Designing a minibinder against GrpE

The target is GrpE from a bacterium of the Patescibacteria group, possibly just one domain of the protein. GrpE is the nucleotide exchange factor for the chaperone DnaK.

Target sequence: MKKQKQQNEVLEGEVKQEDQLVNQKTEREVWKDKYIRALADYQNLEKRTRDEHYQVRMFAGLAVIEKLLPVVDLLEKAADHLRDQGLELALKELYSFFHSVGVEKIDVLGKPFDPYNMDCIEIVPEGDENTVVSVVSDGYRMHGKIIRPAKVKVGKKVEEESINE

Starting binder sequence: DIEELIEAIMKLIIIVFYLEKVLYRLRGRAGDGGDDDDDDDDDDDDGDFNKDLIAMIKDLIRILYKFIIALYLKLIEKRRRRRRR

Here is the predicted structure of the unmutated complex.
């Protein structure tokens, strides 16, 4: 788990070559070079550690959210069918929770089909050409990253007669 | 429909059990004893990360219990209607 000394190999190579020149230079110049190099290494490590912590915080709980999404689909269907105010309020709290952890629905209805964030499960002879007519299951993203694509029905004007095009 | 309500409740209960299992592991029950060789715990403070994740999971469980309760009350209501109380 821990790196304790593997960071030094690059620095040793460079220091080794400069030592032959430094035998005829002041000790102060040698220490200054080592200090500047160590400071740069520290700053790079600090930035890298900060970036890694950011990624971990942004995607904490992704596996949990992914397992929850099919259940959310069921809850949305139940709330629509039952028209129960208690279920609707609970869904509102769930969507607020999603927002607080960076999860949001992908807005796809009425937009052109985009295979990056959508899966077409059926083509229907209605609506605009290559445009999402209905959403079968919602897609979600977390902090901008797609975690589940939307499953959609896409329109096709198959009955459109050829009009001199 | 009563069967759909039962299915939804069962799936919610299963997810809650999964989340409770995750919470149990995050609180460092069994696997954390003495495996540290020292010196390397400074570069990754699991305590702060685990606290944020634990809080998120607890909030989610609370919300799921609200769904379970609402569905259960609806199930009871539909059973009473069938019995003509």
């Amino acid at each position: 788990m821990k790196k304790q000394k593997q960071q030094n190999e690059v620095l040793e190579g460079e220091v080794k070559q400069e030592d032959q020149l430094v035998n005829q230079k002041t000790e102060r110049e040698v220490w200054k070079d080592k200090y500047i190099r160590a400071l740069a290494d520290y700053q790079n490590l600090e930035k890298r550690t900060r970036d890694e912590h950011y990624q971990v915080r942004m995607f904490a709980g992704l596996a949990v959210i992914e397992k929850l999404l099919p259940v959310v689909d069921l809850l949305e269907k139940a709330a629509d069918h039952l028209r129960d105010q208690g279920l609707e309020l609970a869904l509102k709290e769930l969507y607020s929770f999603f927002h607080s952890v960076g999860v949001e629905k992908i807005d796809v209805l009425g937009k052109p089909f985009d295979p990056y964030n959508m899966d077409c499960i059926e083509i229907v002879p209605e609506g605009d050409e290559n445009t999402v007519v209905s959403v079968v299951s919602d897609g979600y993203r977390m902090h901008g990253k797609i975690i589940r694509p939307a499953k959609v029905k896409v329109g096709k004007k198959v009955e459109e007669e050829s009009i001199n095009e | 429909d009563i069967e759909e309500l039962i299915e939804a409740i069962m799936k919610l209960i299963i997810i809650v059990f999964y989340l409770e299992k995750v919470l149990y592991r995050l609180r460092g029950r069994a696997g954390d004893g003495g495996d540290d060789d020292d010196d390397d715990d400074d570069d990754d403070d699991d305590g702060d990360f685990n606290k944020d994740l634990i809080a998120m999971i607890k909030d989610l469980i609370r919300i799921l219990y609200k769904f379970i309760i609402a569905l259960y009350l609806k199930l009871i209501e539909k059973r009473r209607r069938r019995r003509r109380r």

The site is a mostly helical surface running from GrpE His53 to Val101, with many nonpolar side chains and several charged ones. The binder has 85 residues and meets it with two helices. All structures and binding outcomes here come from computer prediction, not from measurement. Each candidate is compared with the baseline, the top-ranked design at that point.

1. Asp39Ser is predicted to be neutral. This position lies in the binder's acidic loop, and neither the aspartate nor the serine keeps up any contact with GrpE. Removing one negative charge away from the interface seems to matter little, and the starting design remains the baseline.

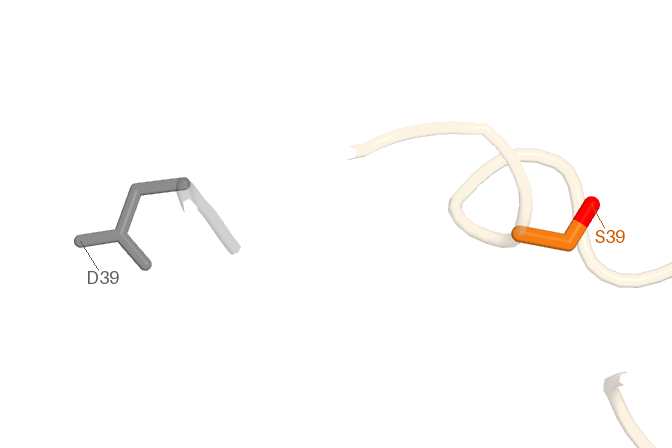
Asp39Ser, with the old binder laid onto the new pose and no GrpE residue near enough to draw; close-ups show the old side chain in gray, the new in orange and target residues in blue. Throughout, dashed lines are the polar contacts of just the one model drawn; only those that persist from model to model count as bonds in the text.

2. Met56Trp with Lys66Tyr, both in helix 2, is disfavored by the calculation. In the baseline, Met56 rests against GrpE Phe97 and Val101, and Lys66 forms a salt bridge with GrpE Glu93. The candidate's placement is too uncertain to read new contacts from. Tryptophan may be too bulky, and tyrosine cannot supply the positive charge, but either change could be responsible. Neither is kept.

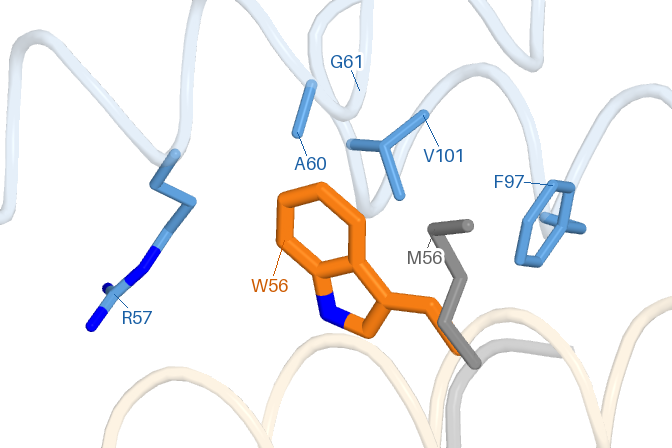
Met56Trp with GrpE Arg57, Ala60, Gly61, Phe97 and Val101.

3. Leu12Thr, in helix 1, is predicted to be strongly beneficial. The leucine lies against GrpE Val71 and Leu75, whereas the shorter, more polar threonine only grazes them. The contacts alone don't explain such a gain. One possibility is that a smaller side chain lets the helices settle better against the target. This becomes the baseline.

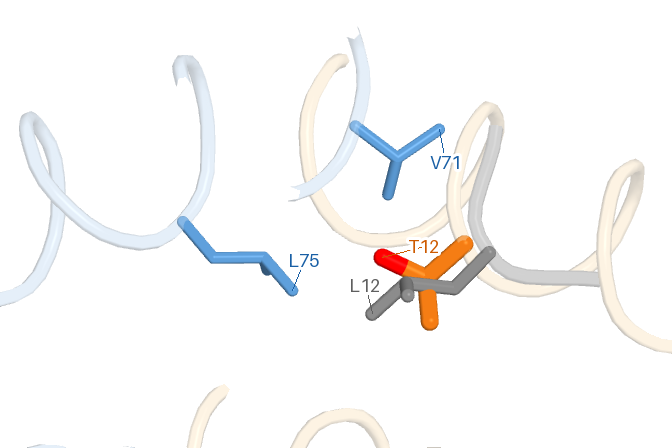
Leu12Thr with GrpE Val71 and Leu75.

4. Phe67Leu, in helix 2, is predicted to be deleterious. The phenylalanine ring spans a hydrophobic patch made of GrpE Leu75, Leu87, Ala90, Leu91 and Leu94. Leucine reaches only Ala90 and Leu91, which suggests it leaves the patch underfilled. Binder Glu7 picks up a contact with GrpE Leu74, apparently too little to compensate. Phe67 stays.

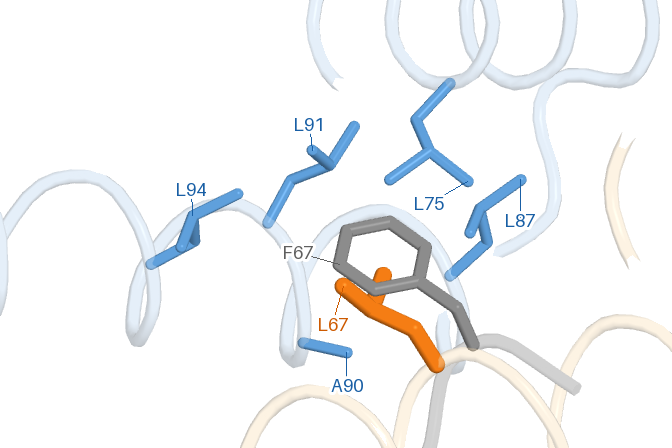
Phe67Leu with GrpE Leu75, Leu87, Ala90, Leu91 and Leu94.

5. The calculation disfavors Lys66Gly in helix 2. Lysine both lies along GrpE Glu93 and pairs with its charge, while glycine makes no lasting contact. Binder Lys74 gains some packing against GrpE Asp84, but the change is dropped. The lost salt bridge is a likely cost, though glycine also tends to destabilize helices and may contribute that way.

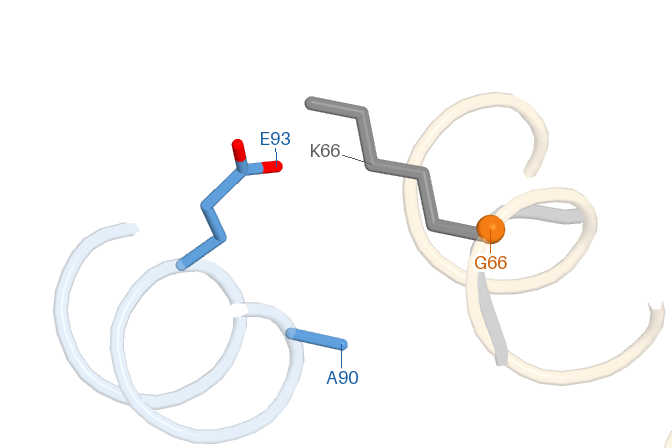
Lys66Gly with GrpE Ala90 and Glu93.

6. Together, Leu5Lys and Leu19Trp in helix 1 are predicted to be very damaging. In the baseline, Leu5 meets GrpE Leu82 and Leu19 meets GrpE Val64, both simple hydrophobic pairings. The model cannot place the altered binder reliably, so its contacts are unknown. A charge beside Leu82 or a large ring beside Val64 could each be the trouble. Both leucines are retained.

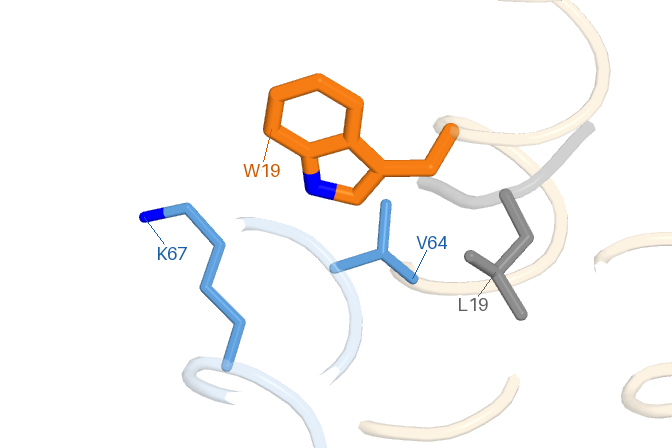
Leu19Trp with GrpE Val64 and Lys67.

7. Ala8Val, in helix 1, is predicted to be advantageous. Alanine has no consistent contact with the target, but valine reaches GrpE Leu74. On the other helix, binder Ala70 also comes up against GrpE Gly86. The added methyl groups plausibly fill a small gap beside a nonpolar neighbor. Val8 joins Thr12 in the new baseline.

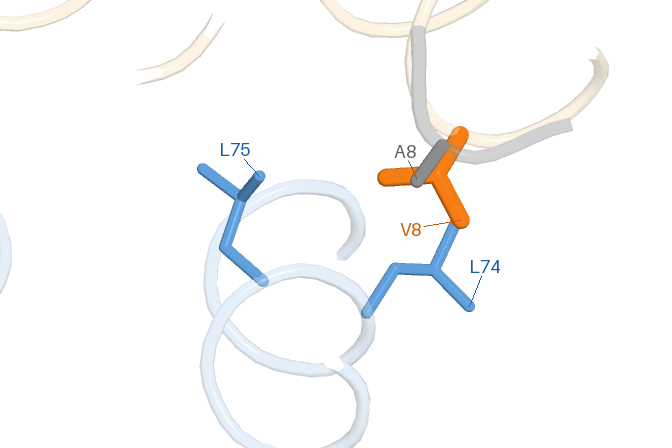
Ala8Val with GrpE Leu74 and Leu75.

8. Phe67Leu, now tested with Val8 present, is again predicted to be harmful. As before, this helix 2 position holds on to GrpE Ala90 and Leu91 but lets go of Leu75, Leu87 and Leu94. Binder Val8 now reaches Leu75, while binder Ala70 loses GrpE Gly86. Help from helix 1 does not seem to replace the ring's coverage, and the baseline stands.

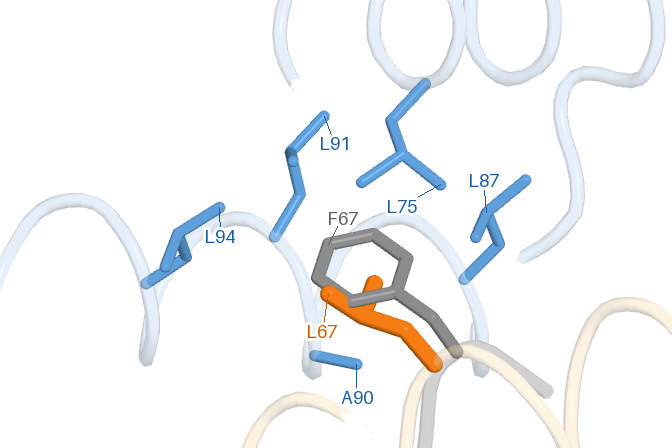
Phe67Leu in the Val8 background, with GrpE Leu75, Leu87, Ala90, Leu91 and Leu94.

9. Met56Phe, in helix 2, is strongly disfavored by the calculation. Phenylalanine keeps the methionine's contacts with GrpE Phe97 and Val101 and adds Gly61, Val64 and Ile65, yet binder Phe49 loses its contact with GrpE Ala60. A rigid ring may wedge the surfaces apart where a flexible methionine adapts. Touching more of the target need not mean fitting it better, and Met56 is kept.

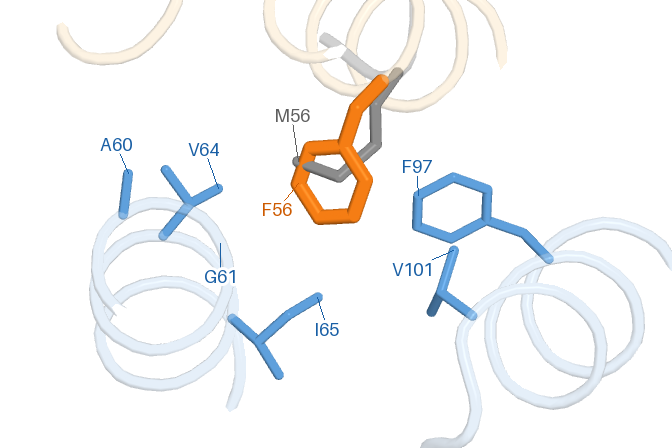
Met56Phe with GrpE Ala60, Gly61, Val64, Ile65, Phe97 and Val101.

10. Lys74Glu, toward the end of helix 2, is predicted to be highly deleterious. The lysine lies against GrpE Leu82 and forms a salt bridge with GrpE Asp84. Glutamate still touches Leu82, but it brings a negative charge up against Asp84, and binder Ala70 slips away from GrpE Gly86. Trading attraction for repulsion is the likely cause. The baseline keeps its lysine.

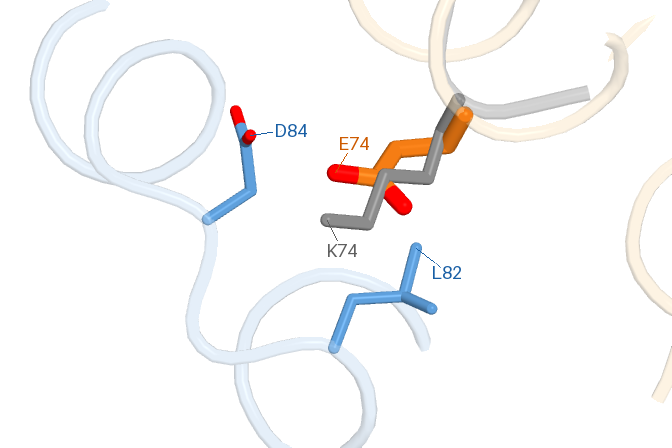
Lys74Glu with GrpE Leu82 and Asp84.

11. The helix 2 pair Phe67Met and Leu71Val is predicted to be severely damaging. Methionine reaches the same hydrophobic patch as the phenylalanine, and valine still meets GrpE Leu87. On helix 1, Leu5, Val8 and Thr12 even gain contacts with GrpE Leu82, Leu75 and Val71 respectively, although binder Ala70 loses GrpE Gly86. These contacts don't account for the size of the drop. Two smaller side chains may fill the space less snugly, but their effects can't be separated, and both are discarded.

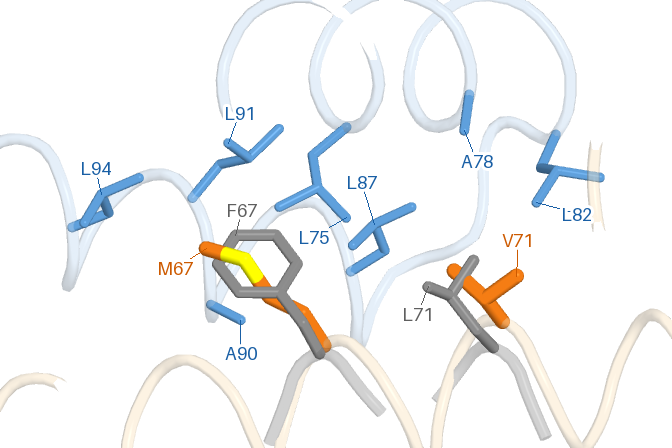
Phe67Met and Leu71Val with GrpE Leu75, Ala78, Leu82, Leu87, Ala90, Leu91 and Leu94.

12. Asp45Leu with Asp59Asn, both in helix 2, is predicted to be tolerated, with no clear gain or loss. Asp45 touches GrpE His53 and forms a salt bridge with GrpE Arg57, while the leucine here has no stable partner. Asp59 sits against GrpE Phe97, which the asparagine only brushes, and binder Phe49 loses GrpE Ala60. Either these contacts count for little or the changes offset each other. The baseline is unchanged.

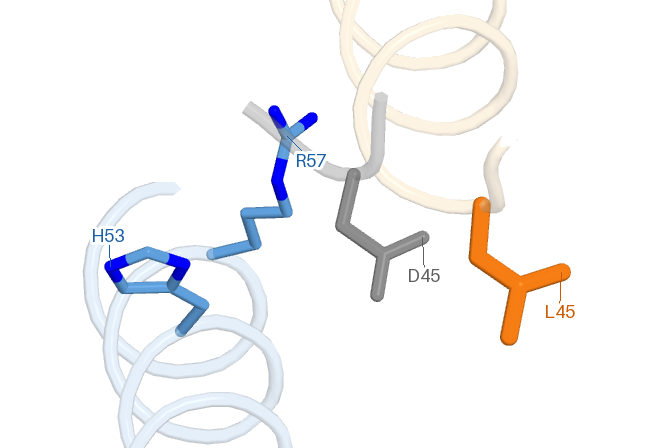
Asp45Leu with GrpE His53 and Arg57.

13. Met56Lys, in helix 2, is predicted to be harmful. Lysine keeps GrpE Val101 but gives up Phe97. Binder Phe49 also comes away from GrpE Val56 and Ala60, while binder Lys74 gains packing against GrpE Asp84. Lysine is flexible like methionine, but its charge probably suits this nonpolar spot poorly. Taken with the aromatic replacements, this suggests the position needs a side chain that is both slim and uncharged. Met56 remains.

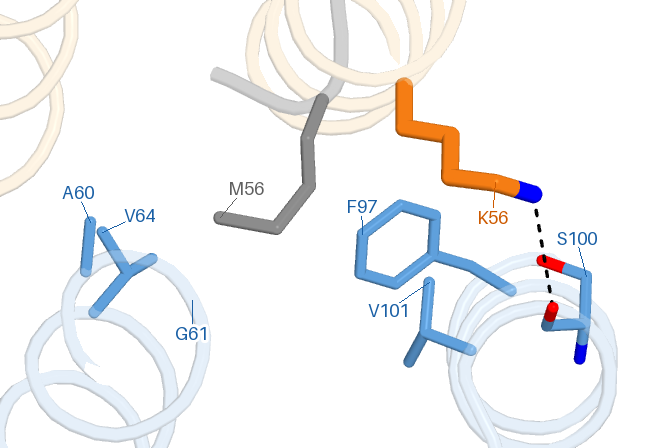
Met56Lys with GrpE Ala60, Gly61, Val64, Phe97, Ser100 and Val101.

14. The calculation favors Asp1Met combined with Asp45Leu. At the binder's N-terminus, Asp1 has no regular partner, and methionine makes only a glancing contact with GrpE His81. In helix 2, Leu45 keeps the aspartate's contact with GrpE His53 but not its salt bridge to Arg57. Swapping two charges for nonpolar groups may help at the edges of the site, though the contacts explain little. Asp45Leu also appears in the neutral candidate 12, but neither change is tested alone, so the credit can't be assigned. Both enter the baseline.

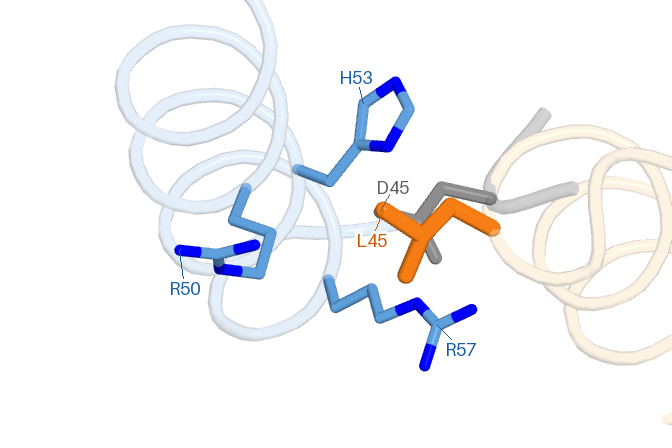
Asp45Leu with GrpE Arg50, His53 and Arg57.

15. Asp48Glu, in helix 2, is predicted to be harmless but no better. The aspartate just reaches GrpE Arg57, and the longer glutamate forms a salt bridge with it. A charge pair at the rim of an interface competes with water, which may be why it adds nothing noticeable. The change is not carried forward.

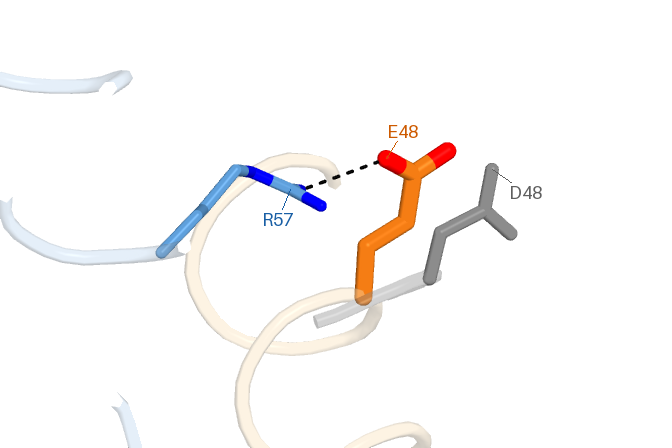
Asp48Glu with GrpE Arg57.

16. Gly28Lys in helix 1 with Ile63Val in helix 2 is predicted to be strongly deleterious. Position 28 stays clear of the target with either residue. Ile63 contacts GrpE Glu93, Leu94 and Phe97, and the shorter valine no longer reaches Phe97. Elsewhere, binder Ile15 gains GrpE Lys67 and binder Met56 gains GrpE Gly61. A gap beside Phe97 is a plausible cause, but an effect of Lys28 on the binder's own shape can't be excluded. Neither change is adopted.

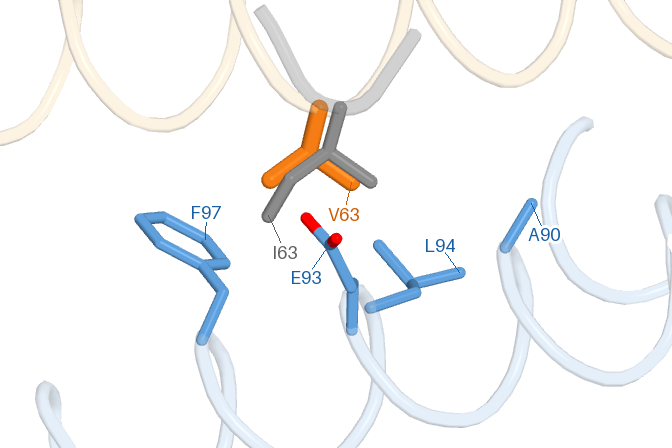
Ile63Val with GrpE Ala90, Glu93, Leu94 and Phe97.

The best design overall is candidate 14, which carries Asp1Met, Ala8Val, Leu12Thr and Asp45Leu. It ranks far above the starting design, and its interface is modelled with confidence.

Final binder sequence: MIEELIEVIMKTIIIVFYLEKVLYRLRGRAGDGGDDDDDDDDDDLDGDFNKDLIAMIKDLIRILYKFIIALYLKLIEKRRRRRRR

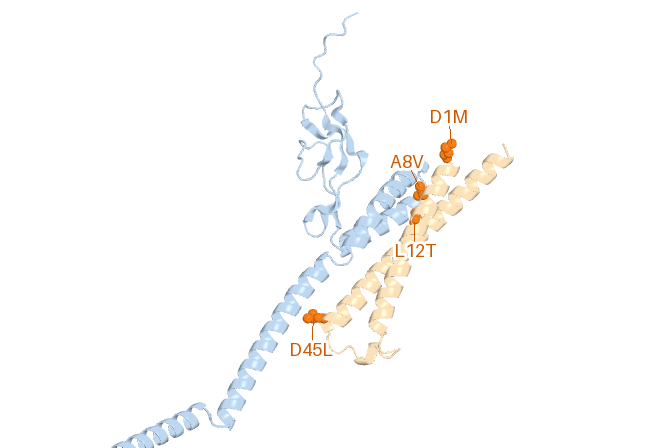
The whole final complex, with GrpE in pale blue, the binder in pale orange and side chains that differ from the start as orange spheres.

For this target, the predictions favor a closely fitted hydrophobic face on helix 2. Binder position 67 does best with phenylalanine, covering the patch from GrpE Leu75 to Leu94. Position 56 does best with methionine, flexible and uncharged, against GrpE Phe97 and Val101. Binder Phe49, Leu60, Ile63 and Leu71 extend this face, though none is tested on its own.

On helix 1, the predictions favor modest side chains: valine at 8, reaching GrpE Leu74, and threonine rather than leucine at 12, beside GrpE Val71 and Leu75. Binder Ile15 and Leu19 continue the strip against GrpE Val71 and Val64.

Lysine is favored at binder position 66, opposite GrpE Glu93, and at 74, near GrpE Leu82 and Asp84, although the Asp84 salt bridge is not seen in the final model. Pairing with GrpE Arg57 appears optional, and Met1 and Leu45 are supported only as a pair. The calculations argue against a ring or a positive charge at binder position 56, a smaller side chain at 67, glycine at 66 and a negative charge at 74.